The surface that this nanobody covered on its target, a DUF910 family protein from Brevibacillus, consisted mainly of a loop and the helix that follows it. Nonpolar side chains lay across the loop and the first turns of the helix, and a cluster of mostly acidic residues lay farther along.

Target sequence: MSDRNTFHLPEFLRRFQIMIYTGDPLGDWLMIEDEIRDLLTSKVIDKEEFSLAMKEIDKRKRMYADETQ

Starting nanobody: QVQLVESGGGLVQAGGSLRLSCVVSGSIFGRYLMGWYRQAPGKQRELVAAITSGGRTGYVDSVKGRFTISKDNAKKTVYLQMNSLKPEDTADYFCNLFLMGPSTEDVWGQGTQVTVSS

The two are predicted to dock like this:
Amino acid sequence: MSDRNTFHLPEFLRRFQIMIYTGDPLGDWLMIEDEIRDLLTSKVIDKEEFSLAMKEIDKRKRMYADETQ
Amino acid sequence: QVQLVESGGGLVQAGGSLRLSCVVSGSIFGRYLMGWYRQAPGKQRELVAAITSGGRTGYVDSVKGRFTISKDNAKKTVYLQMNSLKPEDTADYFCNLFLMGPSTEDVWGQGTQVTVSS
């Protein structure tokens, strides 16, 4: 819970210049997730930051699905 | 320079299966997203399933559990396995490549028709 208060996905994406517009939100999130995984593999971020980013992305994907039903 | 050629469409009874193929010609570098879109008459083209260069996949809710996207890097081919087909899956199916790079490219195939009879 406290980790979510200190992690801010928009700032994270901006920090690494992740700007992806494929024309469909599903495609956007898949590509963003790949970018973040590459950051972990290249050791630019650690496993904790990776987990926080992926968790926030999953939450936003669920919120988007709910809004478009 | 990059071209996409779809195949595998046809007429099938409800409950049946088809496998679509999308062969990529030309060179692909870096990160990409490949997807299958479909367009029924009078409707907008919609994404159905997608796969990234890293192998991550995603599906729209209407096809989850029935459709599987996969790729064979050696054959430069992306597949869509469609099981438990329904009449509402009837559409023109298009393969798409979104290629990230200094000059982003968005490449489309000509489509392959899938018709599911009741």
């Amino acid at each position: 819970m406290s980790d979510r208060n200190t992690f801010h996905l928009p700032e994270f994406l901006r920090r690494f210049q992740i700007m992806i517009y494929t024309g469909d939100p599903l495609g956007d999130w898949l590509m963003i997730e790949d970018e973040i995984r590459d950051l972990l593999t290249s050791k630019v971020i650690d496993k904790e930051e990776f987990s926080l980013a992926m968790k926030e992305i999953d939450k936003r994907k669920r919120m988007y699905a709910d809004e478009t039903q | 320079q990059v071209q996409l050629v779809e195949s595998g469409g046809g007429l099938v009874q409800a409950g049946g299966s088809l496998r679509l193929s999308c062969v990529v010609s030309g060179s692909i570098f870096g990160r990409y997203l490949m997807g299958w879109y479909r367009q029924a008459p009078g409707k907008q083209r919609e994404l159905v399933a997608a796969i990234t260069s890293g192998g991550r996949t995603g599906y729209v809710d209407s096809v989850k559990g029935r459709f599987t996207i996969s790729k064979d890097n050696a054959k430069k081919t992306v597949y869509l396995q469609m099981n438990s087909l329904k009449p509402e899956d009837t559409a023109d199916y298009f393969c798409n490549l979104f290629l990230m790079g200094p000059s982003t490219e968005d490449v489309w195939g000509q489509g392959t028709q899938v018709t599911v009879s009741s």

All structures and binding effects described here were predicted by computation, and none was measured. Residues are numbered sequentially along each chain, without an antibody numbering scheme.

At the start, binder residues L33, F98 and M100 covered the target's I20, Y21, T22, G27, L30 and M31, with framework L47 resting on target D24 and L26. Binder R31, T52, G54 and R56 faced the charged stretch from target E33 to D38. Each variant was built from the best design so far, called the parent, and compared with it.

The first variant combined G58F in CDR2 with F98L in CDR3. G58 had only grazed target L26 and L30, while F98 lay against target Y21 and T22. The predicted verdict was a greatly impaired binder. No reliable bound arrangement emerged. A ring may have been too bulky at position 58, or leucine may have covered the target loop less well than an aromatic side chain.

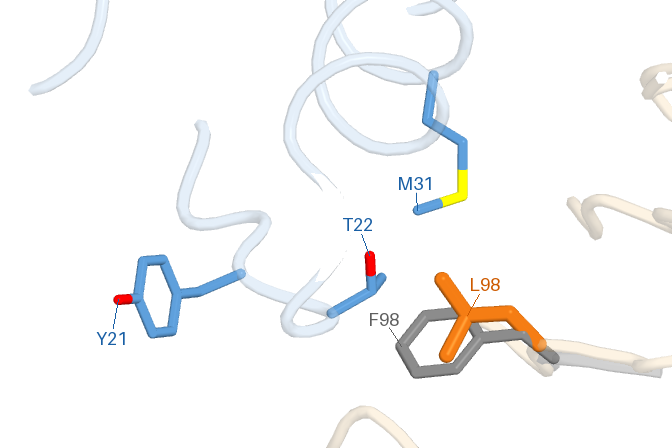
F98L beside target Y21, T22 and M31, with the old side chain in gray, the new one in orange and target residues in blue. Each close-up shows one of several predicted models, with close polar atoms joined by dashes; only those that persist from model to model count as bonds in the text.

L33Y in CDR1 came with G54W in CDR2. L33 had nestled among target T22, G27, L30 and M31, and the backbone of G54 had hydrogen-bonded to target D34 and R37. The main point about this pair was that it greatly weakened the predicted interaction. The complex could not be modelled with confidence. Both substitutions added large rings close to the helix, so crowding was a plausible cause.

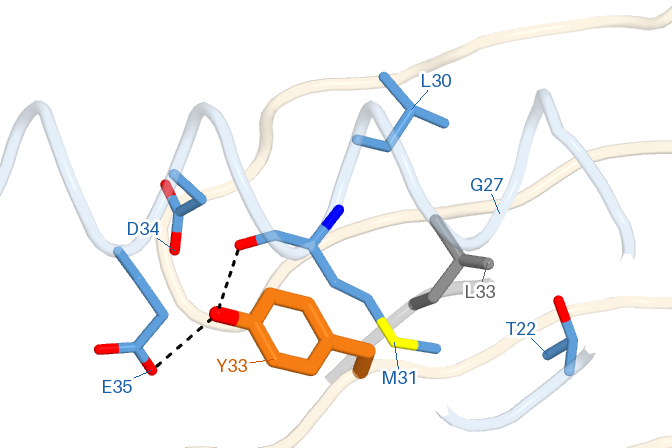
L33Y with target T22, G27, L30 and M31.

T52Q and R56K both altered CDR2. T52 had touched target L30 and M31 and hydrogen-bonded to D34, while R56 formed salt bridges with target E33 and D34. Relative to the parent, the variant was predicted to bind far worse. Its placement was uncertain. Lysine preserved the charge, but the longer glutamine may have been unable to reproduce threonine's short-range hydrogen bond.

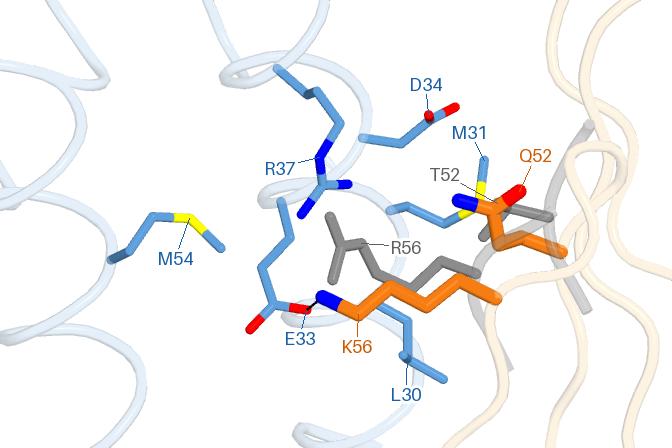
T52Q and R56K near target L30, M31, E33, D34 and R37.

G54L and F98Y replaced the glycine bonded to target D34 and R37 and the phenylalanine on target Y21 and T22. Together they strengthened predicted binding, and the variant became the parent. L54 packed against target D34, and Y98 added target M31 to the ring's contacts, although binder R31 lost its packing on target E35 and D38. The extra surface covered at the two positions may have outweighed that loss.

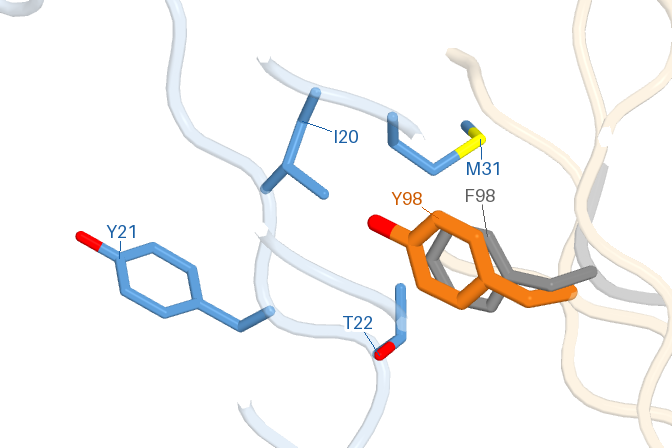
F98Y with target I20, Y21, T22 and M31.

T52E and Y98S removed the threonine bonded to target D34 and the ring spanning target Y21, T22 and M31. In the prediction, this looked like a long step backward. No dependable complex was found. Glutamate would have brought a negative charge next to D34, and serine would have left much of the nonpolar patch uncovered.

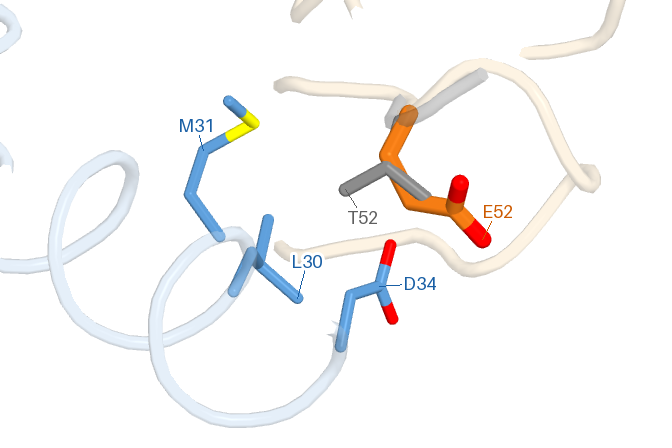
T52E laid onto the parent's pose, near target L30, M31 and D34.

T52H and Y98R changed the same two residues, which touched target L30 and D34 and target Y21, T22 and M31, respectively. The computed verdict was a severely impaired binder. The nanobody found no settled position. Histidine may have been too large for the threonine's place, and arginine would have put a charge against largely nonpolar surface.

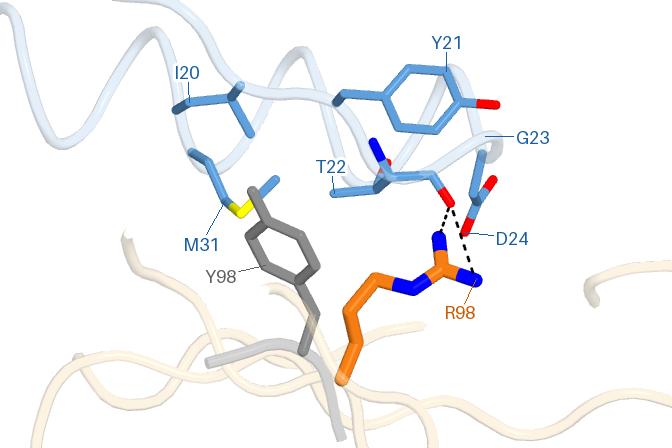
Y98R with target I20, Y21, T22 and M31.

L33Y was next paired with M100Y in CDR3. L33 had contacted target T22, G27, L30 and M31, and M100 had lain along target I20, M31 and E35. The notable effect was a much weaker predicted interaction. No convincing model resulted. Two aliphatic side chains flanking target M31 had become rigid rings, which perhaps could not follow its contour.

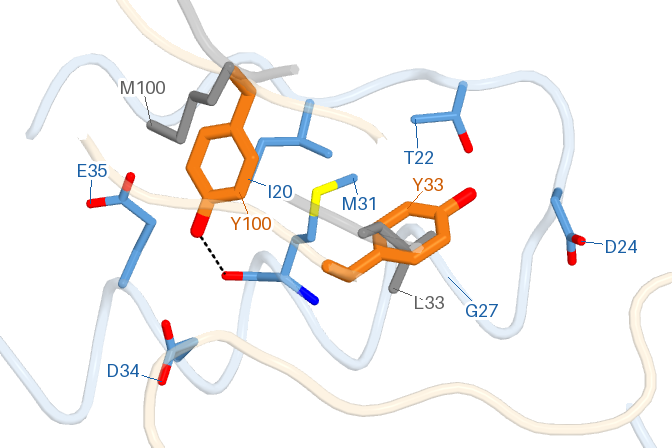
L33Y and M100Y around target I20, T22, G27, M31 and E35.

Y32F and L33E changed neighbors in CDR1, one brushing target M31 and the other seated among T22, G27, L30 and M31. Compared with the parent, the variant was expected to bind much less well. Its bound position was unresolved. Burying a carboxylate in nonpolar surroundings seemed a likelier cause than losing a peripheral hydroxyl.

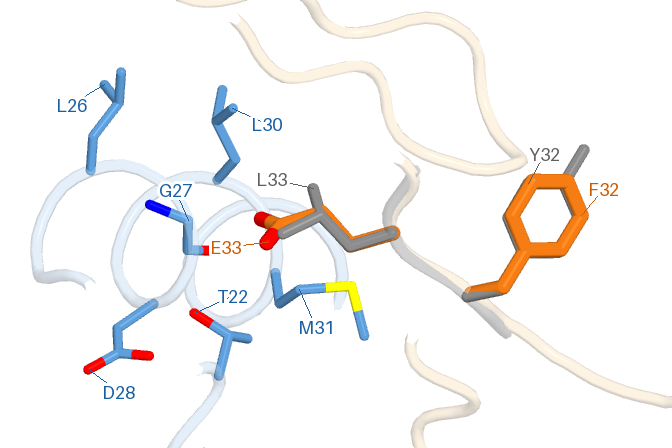
Y32F and L33E laid onto the parent's pose, near target T22, G27, L30 and M31.

Y32R, Y59V and Y98F replaced three tyrosines. Y32 and Y59 had made glancing contact with target M31 and L26, respectively, while Y98 rested on Y21, T22 and M31. The set sharply weakened predicted binding. There was no trustworthy complex to inspect. Phenylalanine at 98 had supported a bound model in the starting design, so the other substitutions probably contributed.

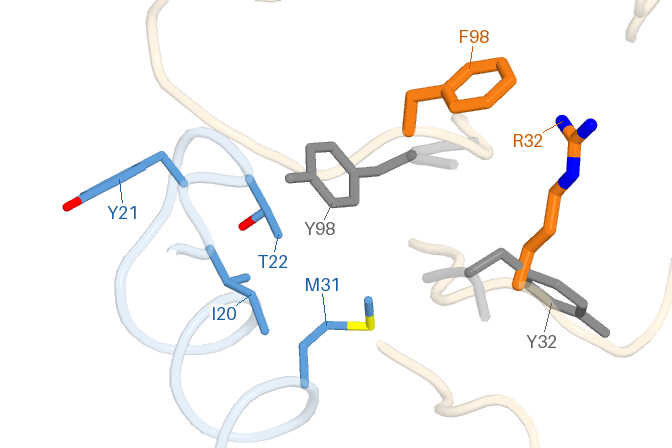
Y32R and Y98F laid onto the parent's pose, near target I20, Y21, T22 and M31.

T57Y and Y59L altered CDR2 residues that only skimmed target L30 and L26, respectively. In the model, the exchange looked like a wash, and the parent was retained. The new side chains touched the same residues just as lightly, suggesting that both positions lay at the margin of the interface.

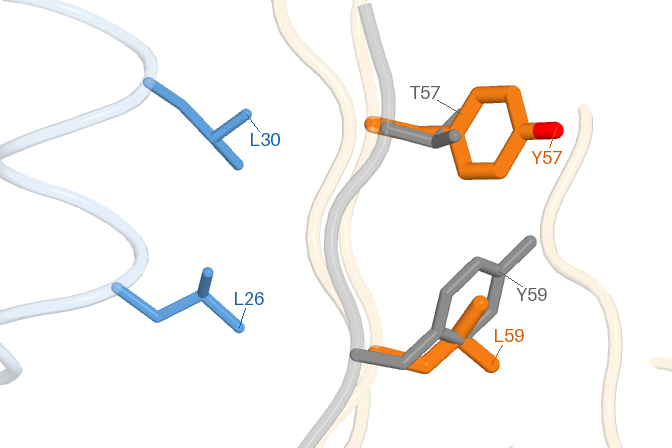
T57Y and Y59L with target L26 and L30.

L54G and Y98F restored two starting residues, alongside S103G in CDR3. L54 had packed on target D34 and Y98 on Y21, T22 and M31, whereas S103 had no stable contact. The predicted verdict was a much poorer binder. G54 scarcely reached D34, F98 lost target M31, and G103 stayed out of contact. Binder R31 regained packing on target E35, which apparently did not make up for the lost coverage.

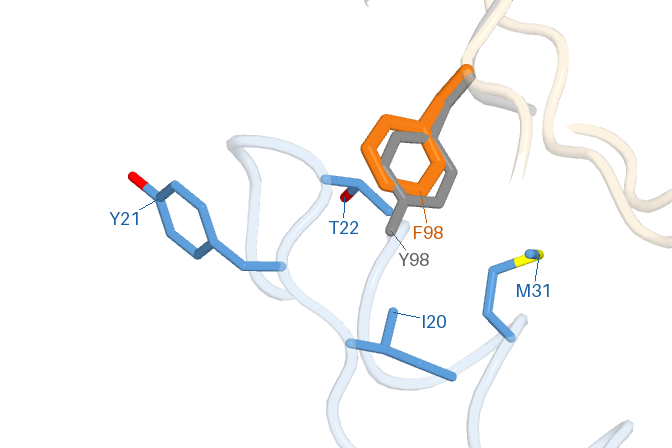
Y98F with target I20, Y21, T22 and M31.

Another variant joined L33Y with A50R and R56K. L33 had sat in the patch around target G27, A50 had grazed target L30, and R56 had paired with target E33 and D34. What mattered here was a large loss in the predicted interaction. No credible placement emerged. Every variant containing Y33 had now behaved this way, which cast suspicion on the ring, although a long, charged arginine beside L30 could also have interfered.

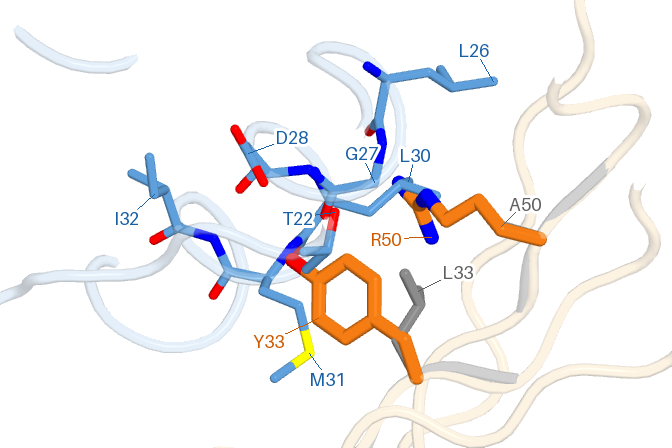
L33Y and A50R laid onto the parent's pose, near target T22, L26, G27, L30 and M31.

G58D in CDR2 was combined with T104G and D106N in CDR3. G58 had lightly touched target L26 and L30, and the other two had no lasting contact. Relative to the parent, this variant was predicted to bind better, and it was carried forward. D58 packed on target L30, N106 brushed target Y21 and T22, and G104 remained free. Binder L33 lost its packing on target L30, as did binder L47 on target L26. A modest side chain at 58 may have filled spare room, but its share of the gain could not be separated.

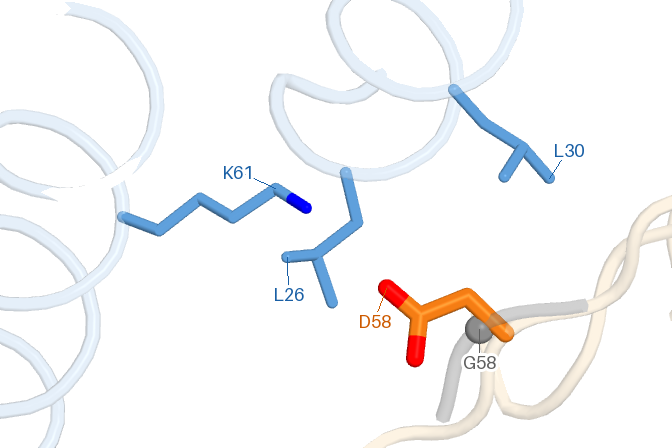
G58D with target L26, L30 and K61.

L54G and Y98F were then combined with F29S in CDR1. F29 had no steady contact, L54 lay on target D34, and Y98 in this parent both packed on the target and hydrogen-bonded to the backbone of Y21. The substitutions weakened predicted binding. F98 kept its packing but could not form that bond, G54 barely met D34, and S29 made no contact. Binder R31 again recovered packing on target E35. This second reversion supported the value of L54 and Y98 as a pair, without distinguishing between them.

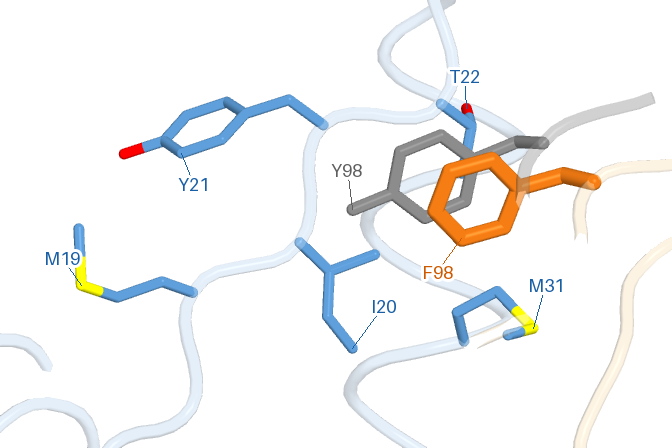
Y98F with target M19, I20, Y21, T22 and M31.

R31A in CDR1 came with N106D. R31 had formed salt bridges with target E35 and D38, while N106 only brushed target Y21 and T22. By the prediction, this looked like a major setback. The complex was no longer well defined. Since earlier parents had accommodated D106, the loss of arginine's charge pairing was the likelier explanation.

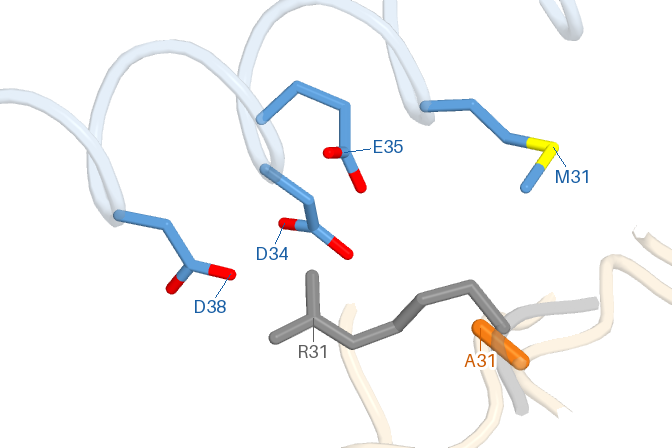
R31A laid onto the parent's pose, near target M31, D34, E35 and D38.

L33M and R56S changed CDR1 and CDR2. L33 had packed on target T22, G27 and M31. R56 had touched target L30, hydrogen-bonded to its backbone and paired with E33 and D34, but it also lay against the like charge of target R37. The computed verdict was an improved binder, which became the parent. M33 kept leucine's contacts, S56 packed on L30 and hydrogen-bonded to D34, and binder L47 regained target L26. Serine may have satisfied D34 without repelling R37, and flexible methionine may have fitted its site more easily.

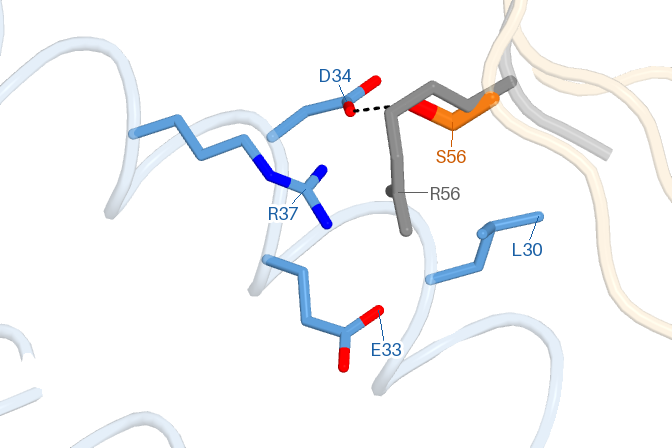
R56S with target L30, E33, D34 and R37.

T52A and T57I replaced the threonine that packed on target L30 and hydrogen-bonded to D34, and the one that merely grazed L30. The essential result was a weaker predicted interaction. The nanobody shifted, leaving A52 in faint contact with target D34, E35 and D38, and I57 with no steady partner. Binder R31 lost its salt bridge to D38, and M33 slid from target T22 and G27 toward E35. New hydrogen bonds, from R31 to the backbone of target F16 and from binder Y37 to target T22, apparently did not compensate. The hydroxyl of T52 may have helped hold the binder in register.

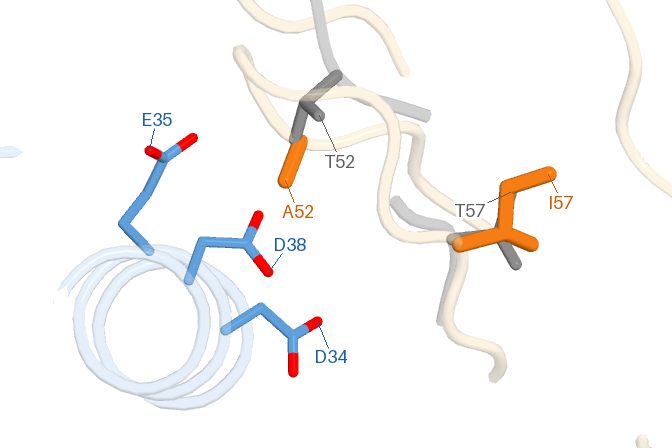
T52A and T57I near target D34, E35 and D38, with the parent laid onto the variant's pose.

The best design therefore carried L33M, G54L, R56S, G58D, F98Y, T104G and D106N, and was predicted to bind far better than the starting nanobody. In its confidently modelled interface, binder D58 also formed a salt bridge with target K61, binder D61 hydrogen-bonded to target Q69, and framework Y37 and L47 rested on target D24.

Final nanobody: QVQLVESGGGLVQAGGSLRLSCVVSGSIFGRYMMGWYRQAPGKQRELVAAITSLGSTDYVDSVKGRFTISKDNAKKTVYLQMNSLKPEDTADYFCNLYLMGPSGENVWGQGTQVTVSS

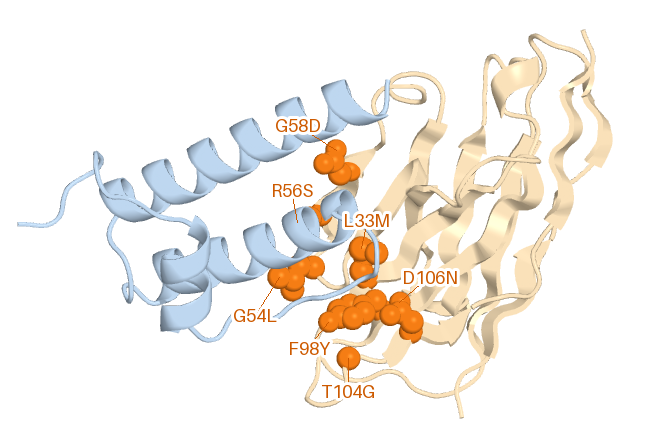
The final complex, with the target in pale blue, the binder in pale orange and side chains that differ from the start as orange spheres.

Because substitutions always came in groups, preferences at single positions remained inferences. Over the target's loop and M31, the predictions favored methionine or leucine at binder position 33, methionine at 100, and tyrosine at 98, whose ring packed on the surface while its hydroxyl could reach the backbone of target Y21. Along the charged helix, they favored arginine at 31 for target E35 and D38, and small hydroxyl side chains at 52 and 56 for target D34, with leucine at 54 packed alongside. Aspartate at 58 suited the space by target L30 and K61, while 57 and 59 tolerated the one pair of changes confined to them. The predictions argued against a ring or a charge at 33, a small or charged residue at 98, the loss of R31, and any of the tested replacements for T52, whether larger or smaller.